# A nanobody against a CsbD-like protein

The surface this nanobody covers is mostly helical and rich in charged side chains, with exposed glycines and a small hydrophobic patch among them. It belongs to a CsbD-like domain-containing protein from Pseudomonadota. All structures and binding effects here are model predictions, and experiments might show something different.

Target sequence: MNWNQIEGNWKKFTGKVREKWGDITDDDLDRIAGKRDMLVGHIQEKYGIAQEEAENQVKDWEKSSKIEDWMKSNP

Starting nanobody: QVQLVESGGGLVQAGGSLRLSCAASGFLFDDDYIHWYRQAPGKEREWVAAILLGSGSTHYADSVKGRFTISRDNAKNTVYLQMNSLKPEDTAVYYCNVNIMRSGRGVEKYWGQGTQVTVSA

Folding the sequences together gives this model.
């Protein structure tokens, strides 16, 4: 997965992030600014989980049909 | 109308098991994440587990890995949390949650009423 596409379109992905991680706030999303490592770090903090688990959640999210469908529609 | 109703809580001895149910309605049971959270008295709400309804992919907090299993029955619109090897620190009200994106950027958070789990030493 090429995170450059997500980072460059971050405002379009914030709702999808919050569907998965409802504890991530609008302020968090501003600080994350589409950076994958920042998203992982905020998930770790908000959910109280280890980096490996947060990484696994992000991997599954980026492979989900909602994210794949967006990539097709916004080349 | 989205509704979530938890059940299956109770009093159990340490080492015991319980299965919680989250009956869901009012949304398509195909593309959403269903979460379990818990909250002990005087503590902040803690995330426990999640399942992606479409794929069945599951995720767990470190504190419950190997002891809890989240699963779904899409025909019954129900998510389960099988809790084994229960410990006193698992004592909490357990809530299920879904977050649904509406048009625009709004996300609506839905919670059930909660079900009490009490684990005695």
């Amino acid at each position: 997965m090429n995170w450059n596409q997500i980072e460059g379109n971050w405002k379009k992905f914030t709702g999808k992030v919050r569907e998965k991680w409802g504890d991530i706030t609008d302020d968090d999303l501003d600080r994350i600014a589409g950076k994958r490592d920042m998203l992982v770090g905020h998930i770790q903090e908000k959910y109280g989980i280890a980096q490996e688990e947060a990484e696994n959640q992000v991997k599954d999210w980026e492979k989900s049909s909602k994210i794949e469908d967006w990539m097709k529609s916004n080349p | 109308q989205v509704q979530l109703v938890e059940s299956g809580g109770g009093l159990v001895q340490a080492g015991g098991s319980l299965r919680l149910s989250c009956a869901a309605s009012g949304f398509l049971f195909d593309d959403d994440y269903i979460h379990w959270y818990r909250q002990a008295p005087g503590k902040e709400r803690e995330w426990v587990a999640a399942i992606l309804l479409g794929s069945g992919s599951t995720h767990y907090a470190d504190s419950v890995k190997g002891r809890f299993t989240i699963s779904r029955d899409n025909a019954k619109n129900t998510v389960y949390l099988q809790m084994n090897s229960l410990k006193p620190e698992d004592t909490a009200v357990y809530y299920c949650n879904v977050n649904i994106m509406r048009s625009g950027r709004g996300v609506e958070k839905y919670w059930g009423q909660g079900t009490q789990v009490t684990v005695s030493a």

Residues are numbered sequentially along each chain, without an antibody numbering scheme. The binder's CDR3 loop lies along target residues Gly15 to Gly22, CDR1 reaches Lys20 and Lys66, CDR2 faces Glu53 to Asp60, and the framework also touches the target. Each design mutates the incumbent, the best binder so far, and is compared with it.

## Lys109 to Gln

Binder Lys109, in CDR3, packs against target Gly22 and hydrogen-bonds to its backbone, close to the like-charged Arg18. The mutation is predicted to leave affinity about the same, so the starting design stays the incumbent.

Gln keeps the hydrogen bond and removes the charge conflict, but the packing goes, as does the hydrogen bond from binder Asn99 to the target's Glu19 backbone. These effects may cancel.

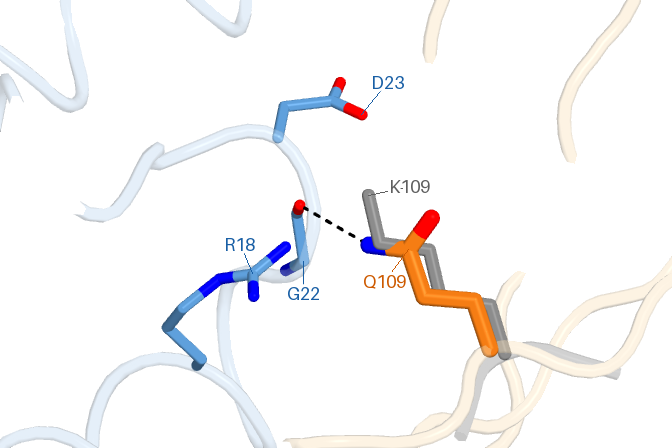
Lys109 to Gln near Arg18, Gly22 and Asp23, with the old side chain gray, the new one orange and target residues blue. Dashes in these pictures mark polar contacts in a single prediction; only those that persist from model to model count as bonds in the text.

## Tyr33 to Arg

Binder Tyr33, in CDR1, packs against target Lys20. Relative to the incumbent, Arg makes the nanobody a poorer predicted binder.

The pose changes, and Arg33 forms salt bridges with target Glu53 and Asp60. An aromatic ring suits the hydrocarbon stem of a lysine, and the new salt bridges apparently do not repay losing that arrangement.

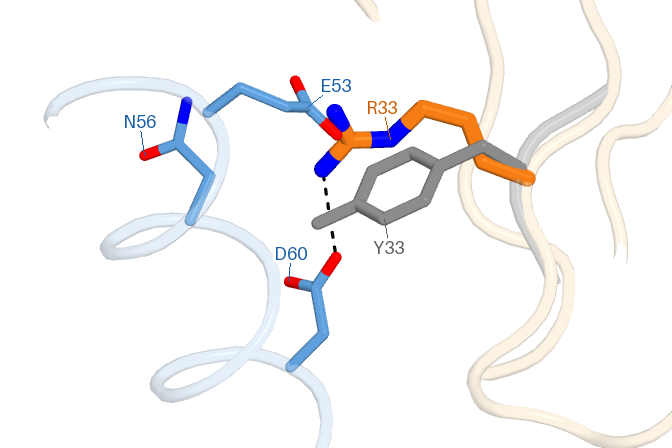
Tyr33 to Arg near target Glu53, Asn56 and Asp60, with the old binder laid onto the new pose.

## Tyr33 to Phe, Met101 to Leu, Arg105 to Pro

Binder Tyr33 rests on target Lys20. In CDR3, Met101 packs against target Gly15, Lys16 and Glu19, its backbone hydrogen-bonding to Glu19, while Arg105 grazes Thr14. In this model, the trio appears to leave the nanobody worse at binding.

Phe and Leu keep their predecessors' contacts, and Pro makes no lasting one. The contacts do not explain the loss, though proline could restrict the loop.

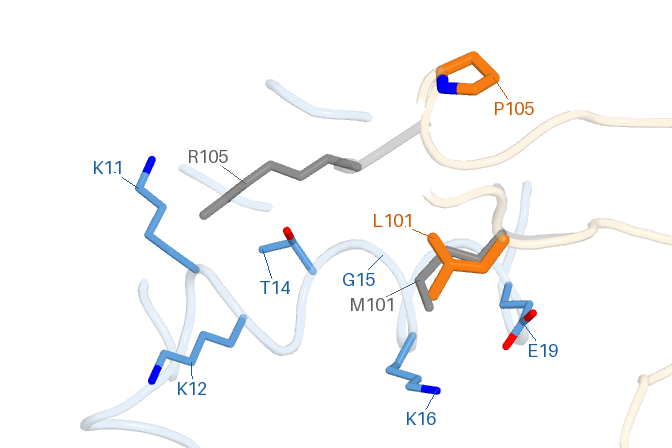
Met101 to Leu and Arg105 to Pro near target Thr14, Gly15, Lys16 and Glu19.

## Asp31 to Leu, Tyr33 to Gln, Asn99 to Thr

In CDR1, binder Asp31 hydrogen-bonds to target Ser65 and packs against Lys66, while Tyr33 covers Lys20. Asn99, in CDR3, packs against target Glu19 and hydrogen-bonds to its backbone. The predicted binding outcome is a large loss.

The model cannot place this binder reliably. Several interface residues change together, so none can be singled out.

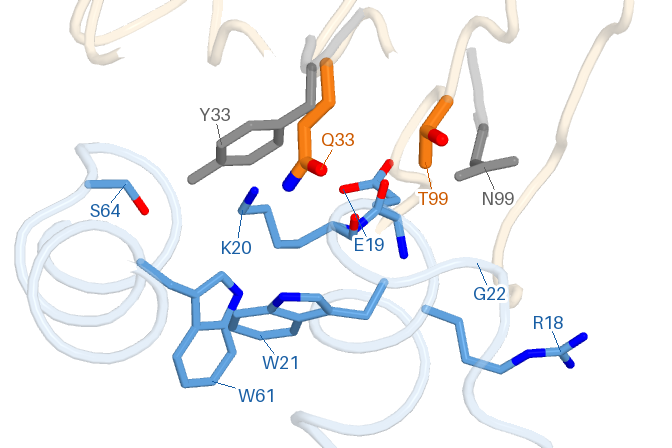
Tyr33 to Gln and Asn99 to Thr near target Glu19 and Lys20, laid onto the incumbent's pose.

## Tyr33 to Gly, Ser57 to Lys, Lys109 to Arg

Binder Tyr33 touches target Lys20, Ser57 in CDR2 hydrogen-bonds to Asp60, and Lys109 meets Gly22. Here is what these mutations do: they sharply lower predicted affinity.

No dependable pose emerges. Glycine removes the ring against Lys20, a plausible cost, but the longer side chains at 57 and 109 may also contribute.

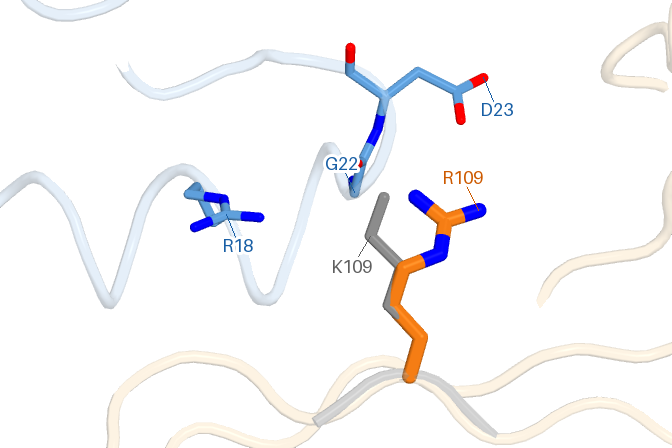
Lys109 to Arg near target Arg18, Gly22 and Asp23, laid onto the incumbent's pose.

## Asn99 to Ala

Binder Asn99 sits against target Glu19, hydrogen-bonded to its backbone. With Ala there, the computed call is much weaker binding.

This mutation alone leaves the docking uncertain. The Gln109 design loses the same hydrogen bond without an overall penalty, so the amide's packing or its support of CDR3 probably matters too.

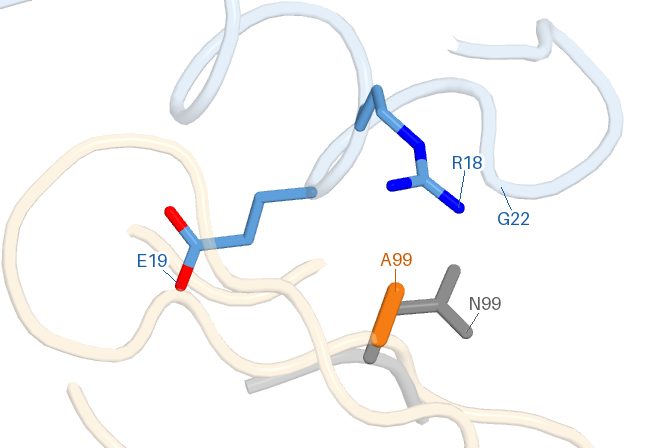
Asn99 to Ala near target Arg18, Glu19 and Gly22.

## Gly104 to Asp

Binder Gly104, in CDR3, has no stable contact with the target. The mutation boosts predicted affinity, and this design becomes the incumbent.

Asp104 packs against target Lys12, and its backbone hydrogen-bonds to that of Gly15. A negative charge likely suits this lysine-rich stretch, and replacing a flexible glycine may steady the loop.

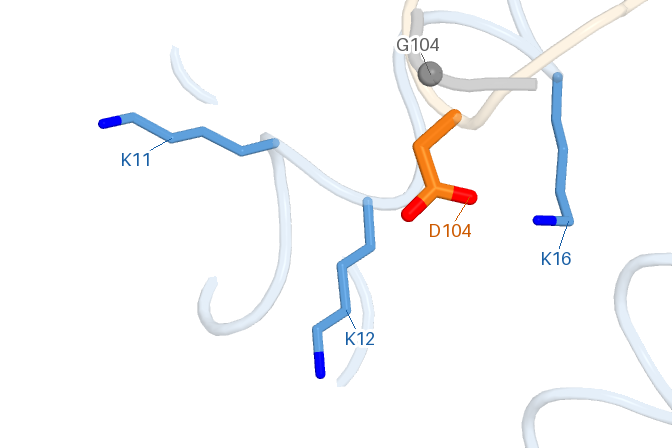
Gly104 to Asp near target Lys11, Lys12 and Lys16, with the old binder laid onto the new pose.

## Asp31 to Glu, Val107 to Ile, Lys109 to Gln

Binder Asp31 contacts target Ser65 and Lys66, Val107 in CDR3 packs against Gly15 and Arg18, and Lys109 meets Gly22. Relative to the Asp104 incumbent, these mutations make a far poorer predicted binder.

Glu31 keeps the charge but loses steady contact. Ile107 trades Gly15 for Glu19 while retaining Arg18, and Gln109 keeps only its hydrogen bond. Since Gln109 is about neutral in the starting design, suspicion falls on the extra bulk at 31 or 107.

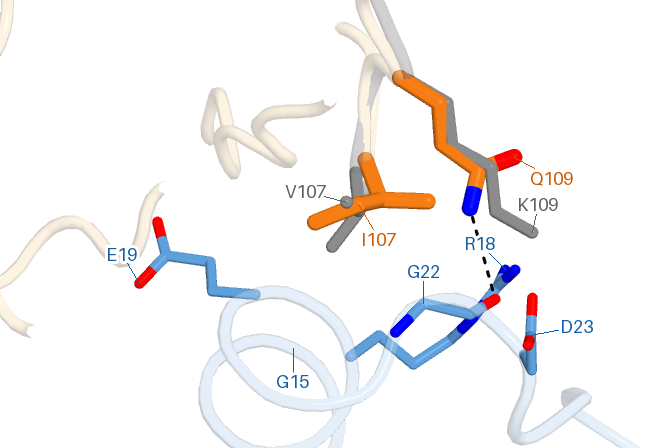
Val107 to Ile and Lys109 to Gln near target Gly15, Arg18, Glu19 and Gly22.

## Ile100 to Leu, Met101 to Arg, Asp104 to Ser

In CDR3, binder Ile100 brushes target Glu19, Met101 lies across Gly15, Lys16 and Glu19, and Asp104 meets Lys12 and Gly15. In this model, the combination appears to leave binding worse.

Leu100 remains peripheral. Arg101 keeps the Gly15 and Glu19 contacts but brings a positive charge close to Lys16, and Ser104 disengages. Both changes plausibly make the loop a poorer match for the target's lysines.

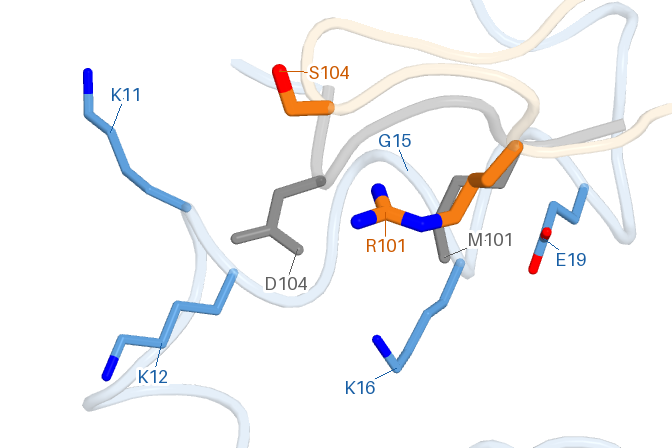
Met101 to Arg and Asp104 to Ser near target Lys12, Gly15, Lys16 and Glu19.

## Asp31 to Trp, Ser57 to His, Arg105 to Tyr

Binder Asp31 meets target Ser65 and Lys66, Ser57 hydrogen-bonds to Asp60, and Arg105 skims Lys11, Thr14, Gly15 and Arg18. Against the incumbent, the predicted outcome is a heavy loss.

The complex has no trustworthy pose. A ring now enters each CDR, so crowding is possible, but the individual effects cannot be separated.

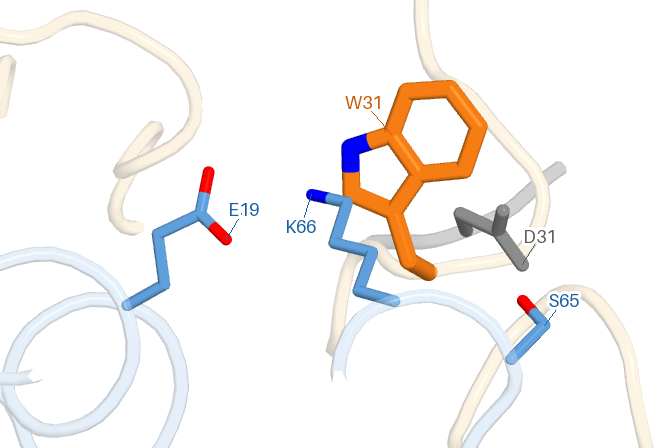
Asp31 to Trp near target Glu19, Ser65 and Lys66, laid onto the incumbent's pose.

## Asp32 to Asn, Tyr33 to Ile, His59 to Phe

Binder Asp32, in CDR1, sits near the like-charged target Glu19, and Tyr33 packs against Lys20. His59, in CDR2, hydrogen-bonds to target Glu53 and Asp60 and packs against Asn56, Gln57 and Asp60. Together, the mutations lower predicted affinity steeply.

The binder's placement becomes uncertain. Phe cannot make histidine's hydrogen bonds and Ile lacks tyrosine's flat face, which may outweigh any relief from neutralizing position 32.

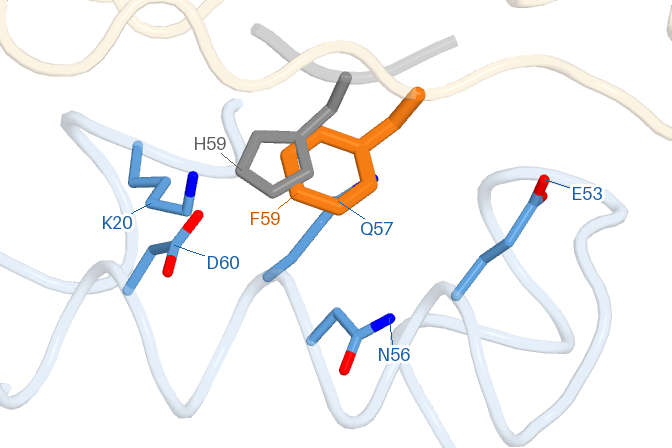
His59 to Phe near target Glu53, Asn56, Gln57 and Asp60.

## Tyr33 to Asn, Asn99 to Val, Val107 to Pro

Binder Tyr33 packs against target Lys20, Asn99 against Glu19, and Val107 against Gly15 and Arg18. The computed verdict is greatly weakened binding.

The model settles on no reliable pose. Positions 33 and 99 have each proved sensitive alone, so proline need not be the cause.

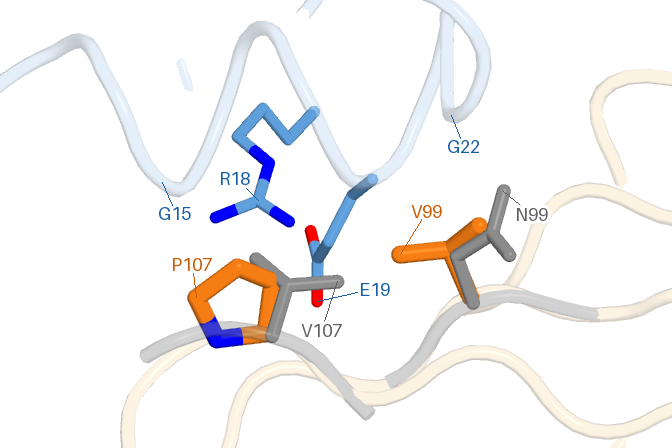
Val107 to Pro and Asn99 to Val near target Gly15, Arg18 and Glu19, laid onto the incumbent's pose.

## Phe29 to Ser, Asp32 to His, Ser55 to Asp

Binder Phe29 in CDR1 and Ser55 in CDR2 make no persistent target contact, while Asp32 lies near target Glu19. These mutations raise predicted affinity, and all three join Asp104 in the new incumbent.

His32 packs against Glu19 and hydrogen-bonds to it, while Ser29 and Asp55 stay off the target. Binder His59 gains a hydrogen bond to target Lys20 but stops packing against Asn56, and the hydrogen bonds from binder Asp31 to Ser65 and from Ser57 to Asp60 disappear. Turning a repulsion into a hydrogen bond is an attractive explanation, although no design isolates His32.

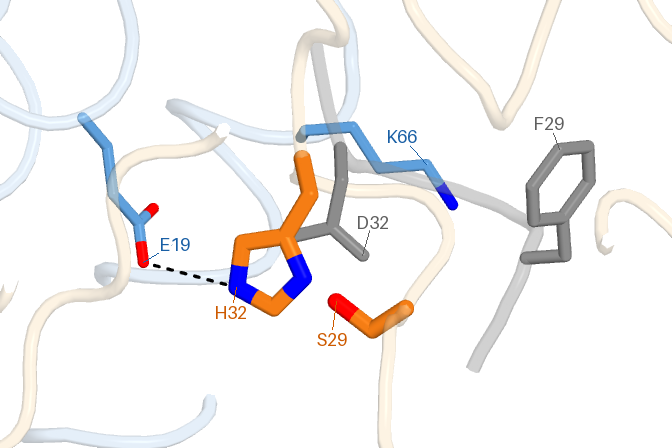
Asp32 to His and Phe29 to Ser near target Glu19 and Lys66.

## Tyr33 to Phe, Ile100 to Val, Met101 to Thr

Binder Tyr33 rests on target Lys20, Ile100 grazes Glu19, and Met101 spans Gly15, Lys16 and Glu19. Relative to the incumbent, the result is a much poorer predicted binder.

Phe33 and Val100 keep the old contacts. Thr101 adds hydrogen bonds to Glu19 and the Gly15 backbone but no longer packs against Gly15 or Lys16. Elsewhere, binder Asp31 leaves target Lys66, and binder Arg45 loses its salt bridge to Asp23. The added hydrogen bonds seem a poor exchange for these losses.

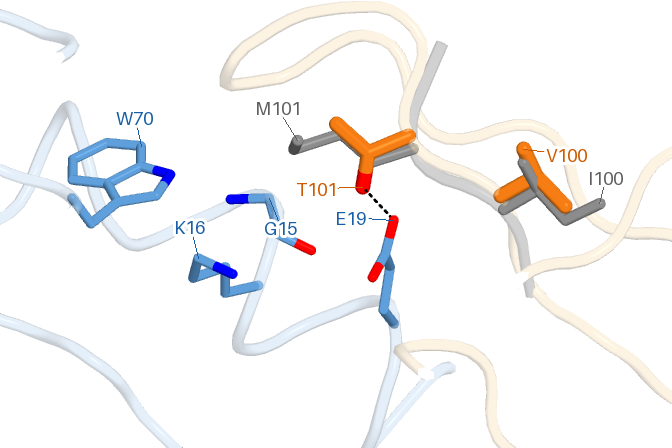
Met101 to Thr and Ile100 to Val near target Gly15, Lys16 and Glu19.

## Asp30 to Leu

Binder Asp30, in CDR1, has no regular partner on the target. In this model, Leu appears to leave binding no better or worse, and the incumbent stands.

Leu30 also stays clear of the target, which probably explains why such a different side chain matters so little.

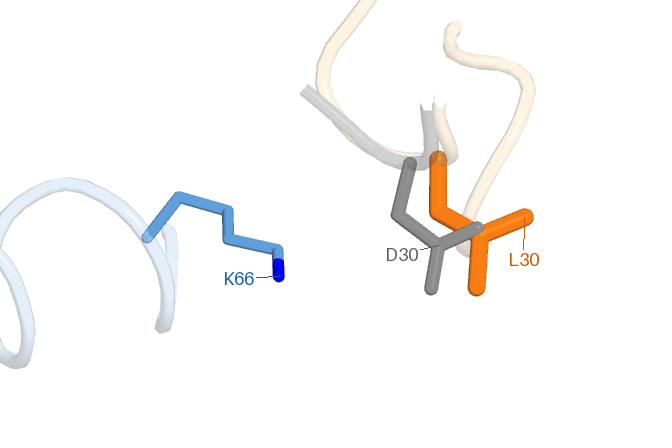
Asp30 to Leu, shown with target Lys66.

## Asn99 to Asp

In the incumbent, binder Asn99 packs against target Glu19. The predicted binding outcome for Asp is a large loss.

No convincing pose is found. Asp preserves the shape but puts a negative charge beside a glutamate. Taken with the Ala result, this suggests that the site needs both asparagine's size and its neutral amide.

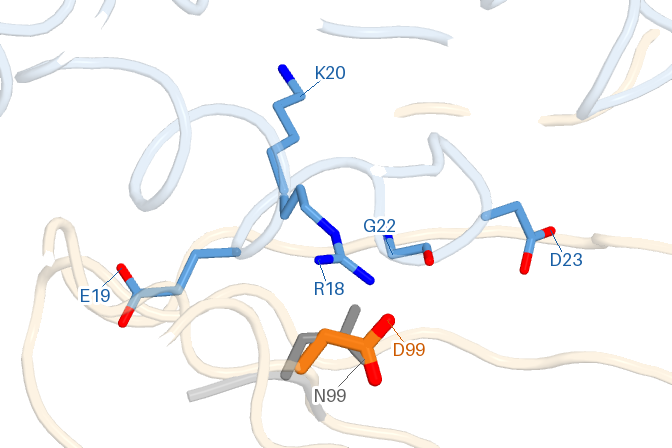
Asn99 to Asp near target Arg18, Glu19 and Lys20, laid onto the incumbent's pose.

## Tyr33 to Lys

Binder Tyr33 still packs against target Lys20. Putting Lys in its place sharply lowers predicted affinity.

The docking becomes unreliable. As with Arg, a flexible positive side chain replaces a ring beside a target lysine, so lost packing and repulsion are both likely costs.

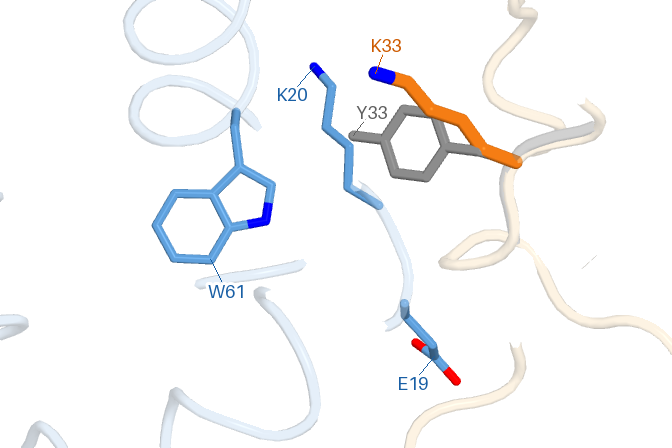
Tyr33 to Lys near target Glu19, Lys20 and Trp61, laid onto the incumbent's pose.

## Asp31 to Gln

Binder Asp31 now packs against target Lys66. For Gln, the computed call is far weaker binding.

The model cannot position the binder with confidence. Gln is longer and neutral, and Glu, in an earlier combination, loses contact despite its charge. Aspartate's short reach may therefore matter as well as its charge.

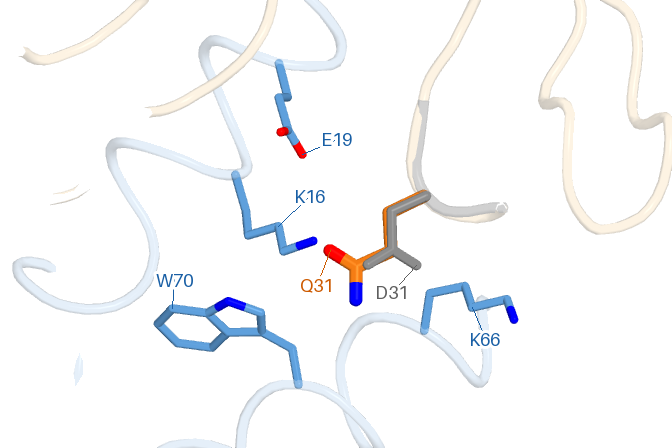
Asp31 to Gln near target Lys16, Glu19 and Lys66, laid onto the incumbent's pose.

## The final design

The best design carries Phe29 to Ser, Asp32 to His, Ser55 to Asp and Gly104 to Asp. It is predicted to bind far better than the starting nanobody, with a confidently modelled interface.

Final nanobody: QVQLVESGGGLVQAGGSLRLSCAASGFLSDDHYIHWYRQAPGKEREWVAAILLGDGSTHYADSVKGRFTISRDNAKNTVYLQMNSLKPEDTAVYYCNVNIMRSDRGVEKYWGQGTQVTVSA

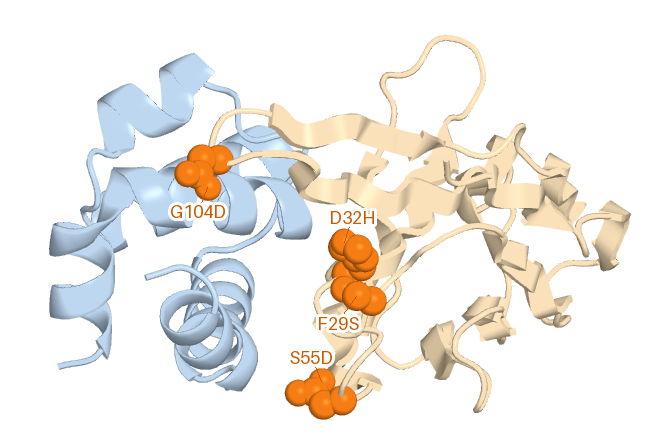
The final complex, with the target pale blue, the binder pale orange and side chains that differ from the start as orange spheres.

## What this target wants from a binder

The predictions favor close packing around target Glu19 and Lys20, with the binder's neutral Asn99 against the glutamate and aromatic Tyr33 against the lysine. They also favor the short, acidic Asp31 beside target Lys66. Single mutations at each of these binder positions weaken predicted binding.

Asp at binder position 104 is favored over Gly, although its contacts with target Lys12 and Gly15 are not evident in the final model. Support for the hydrogen-bonding His32, the long, uncharged Met101, the compact Val107 and the polar His59 is less direct, because they change only in combinations. Position 30 tolerates Leu, and 109 tolerates Gln in the starting design.

Other binder contacts remain untested: His35 hydrogen-bonds to the target's Lys20 backbone, Tyr37 and Arg45 hold target Asp23, Trp47 covers target Tyr47 and Ile49, and Lys65 pairs with target Glu53.

The predictions argue against a positive charge at binder position 33, an acid or a very small side chain at 99, and longer side chains at 31. On this charged surface, they favor adding polar contacts where the existing packing can be preserved.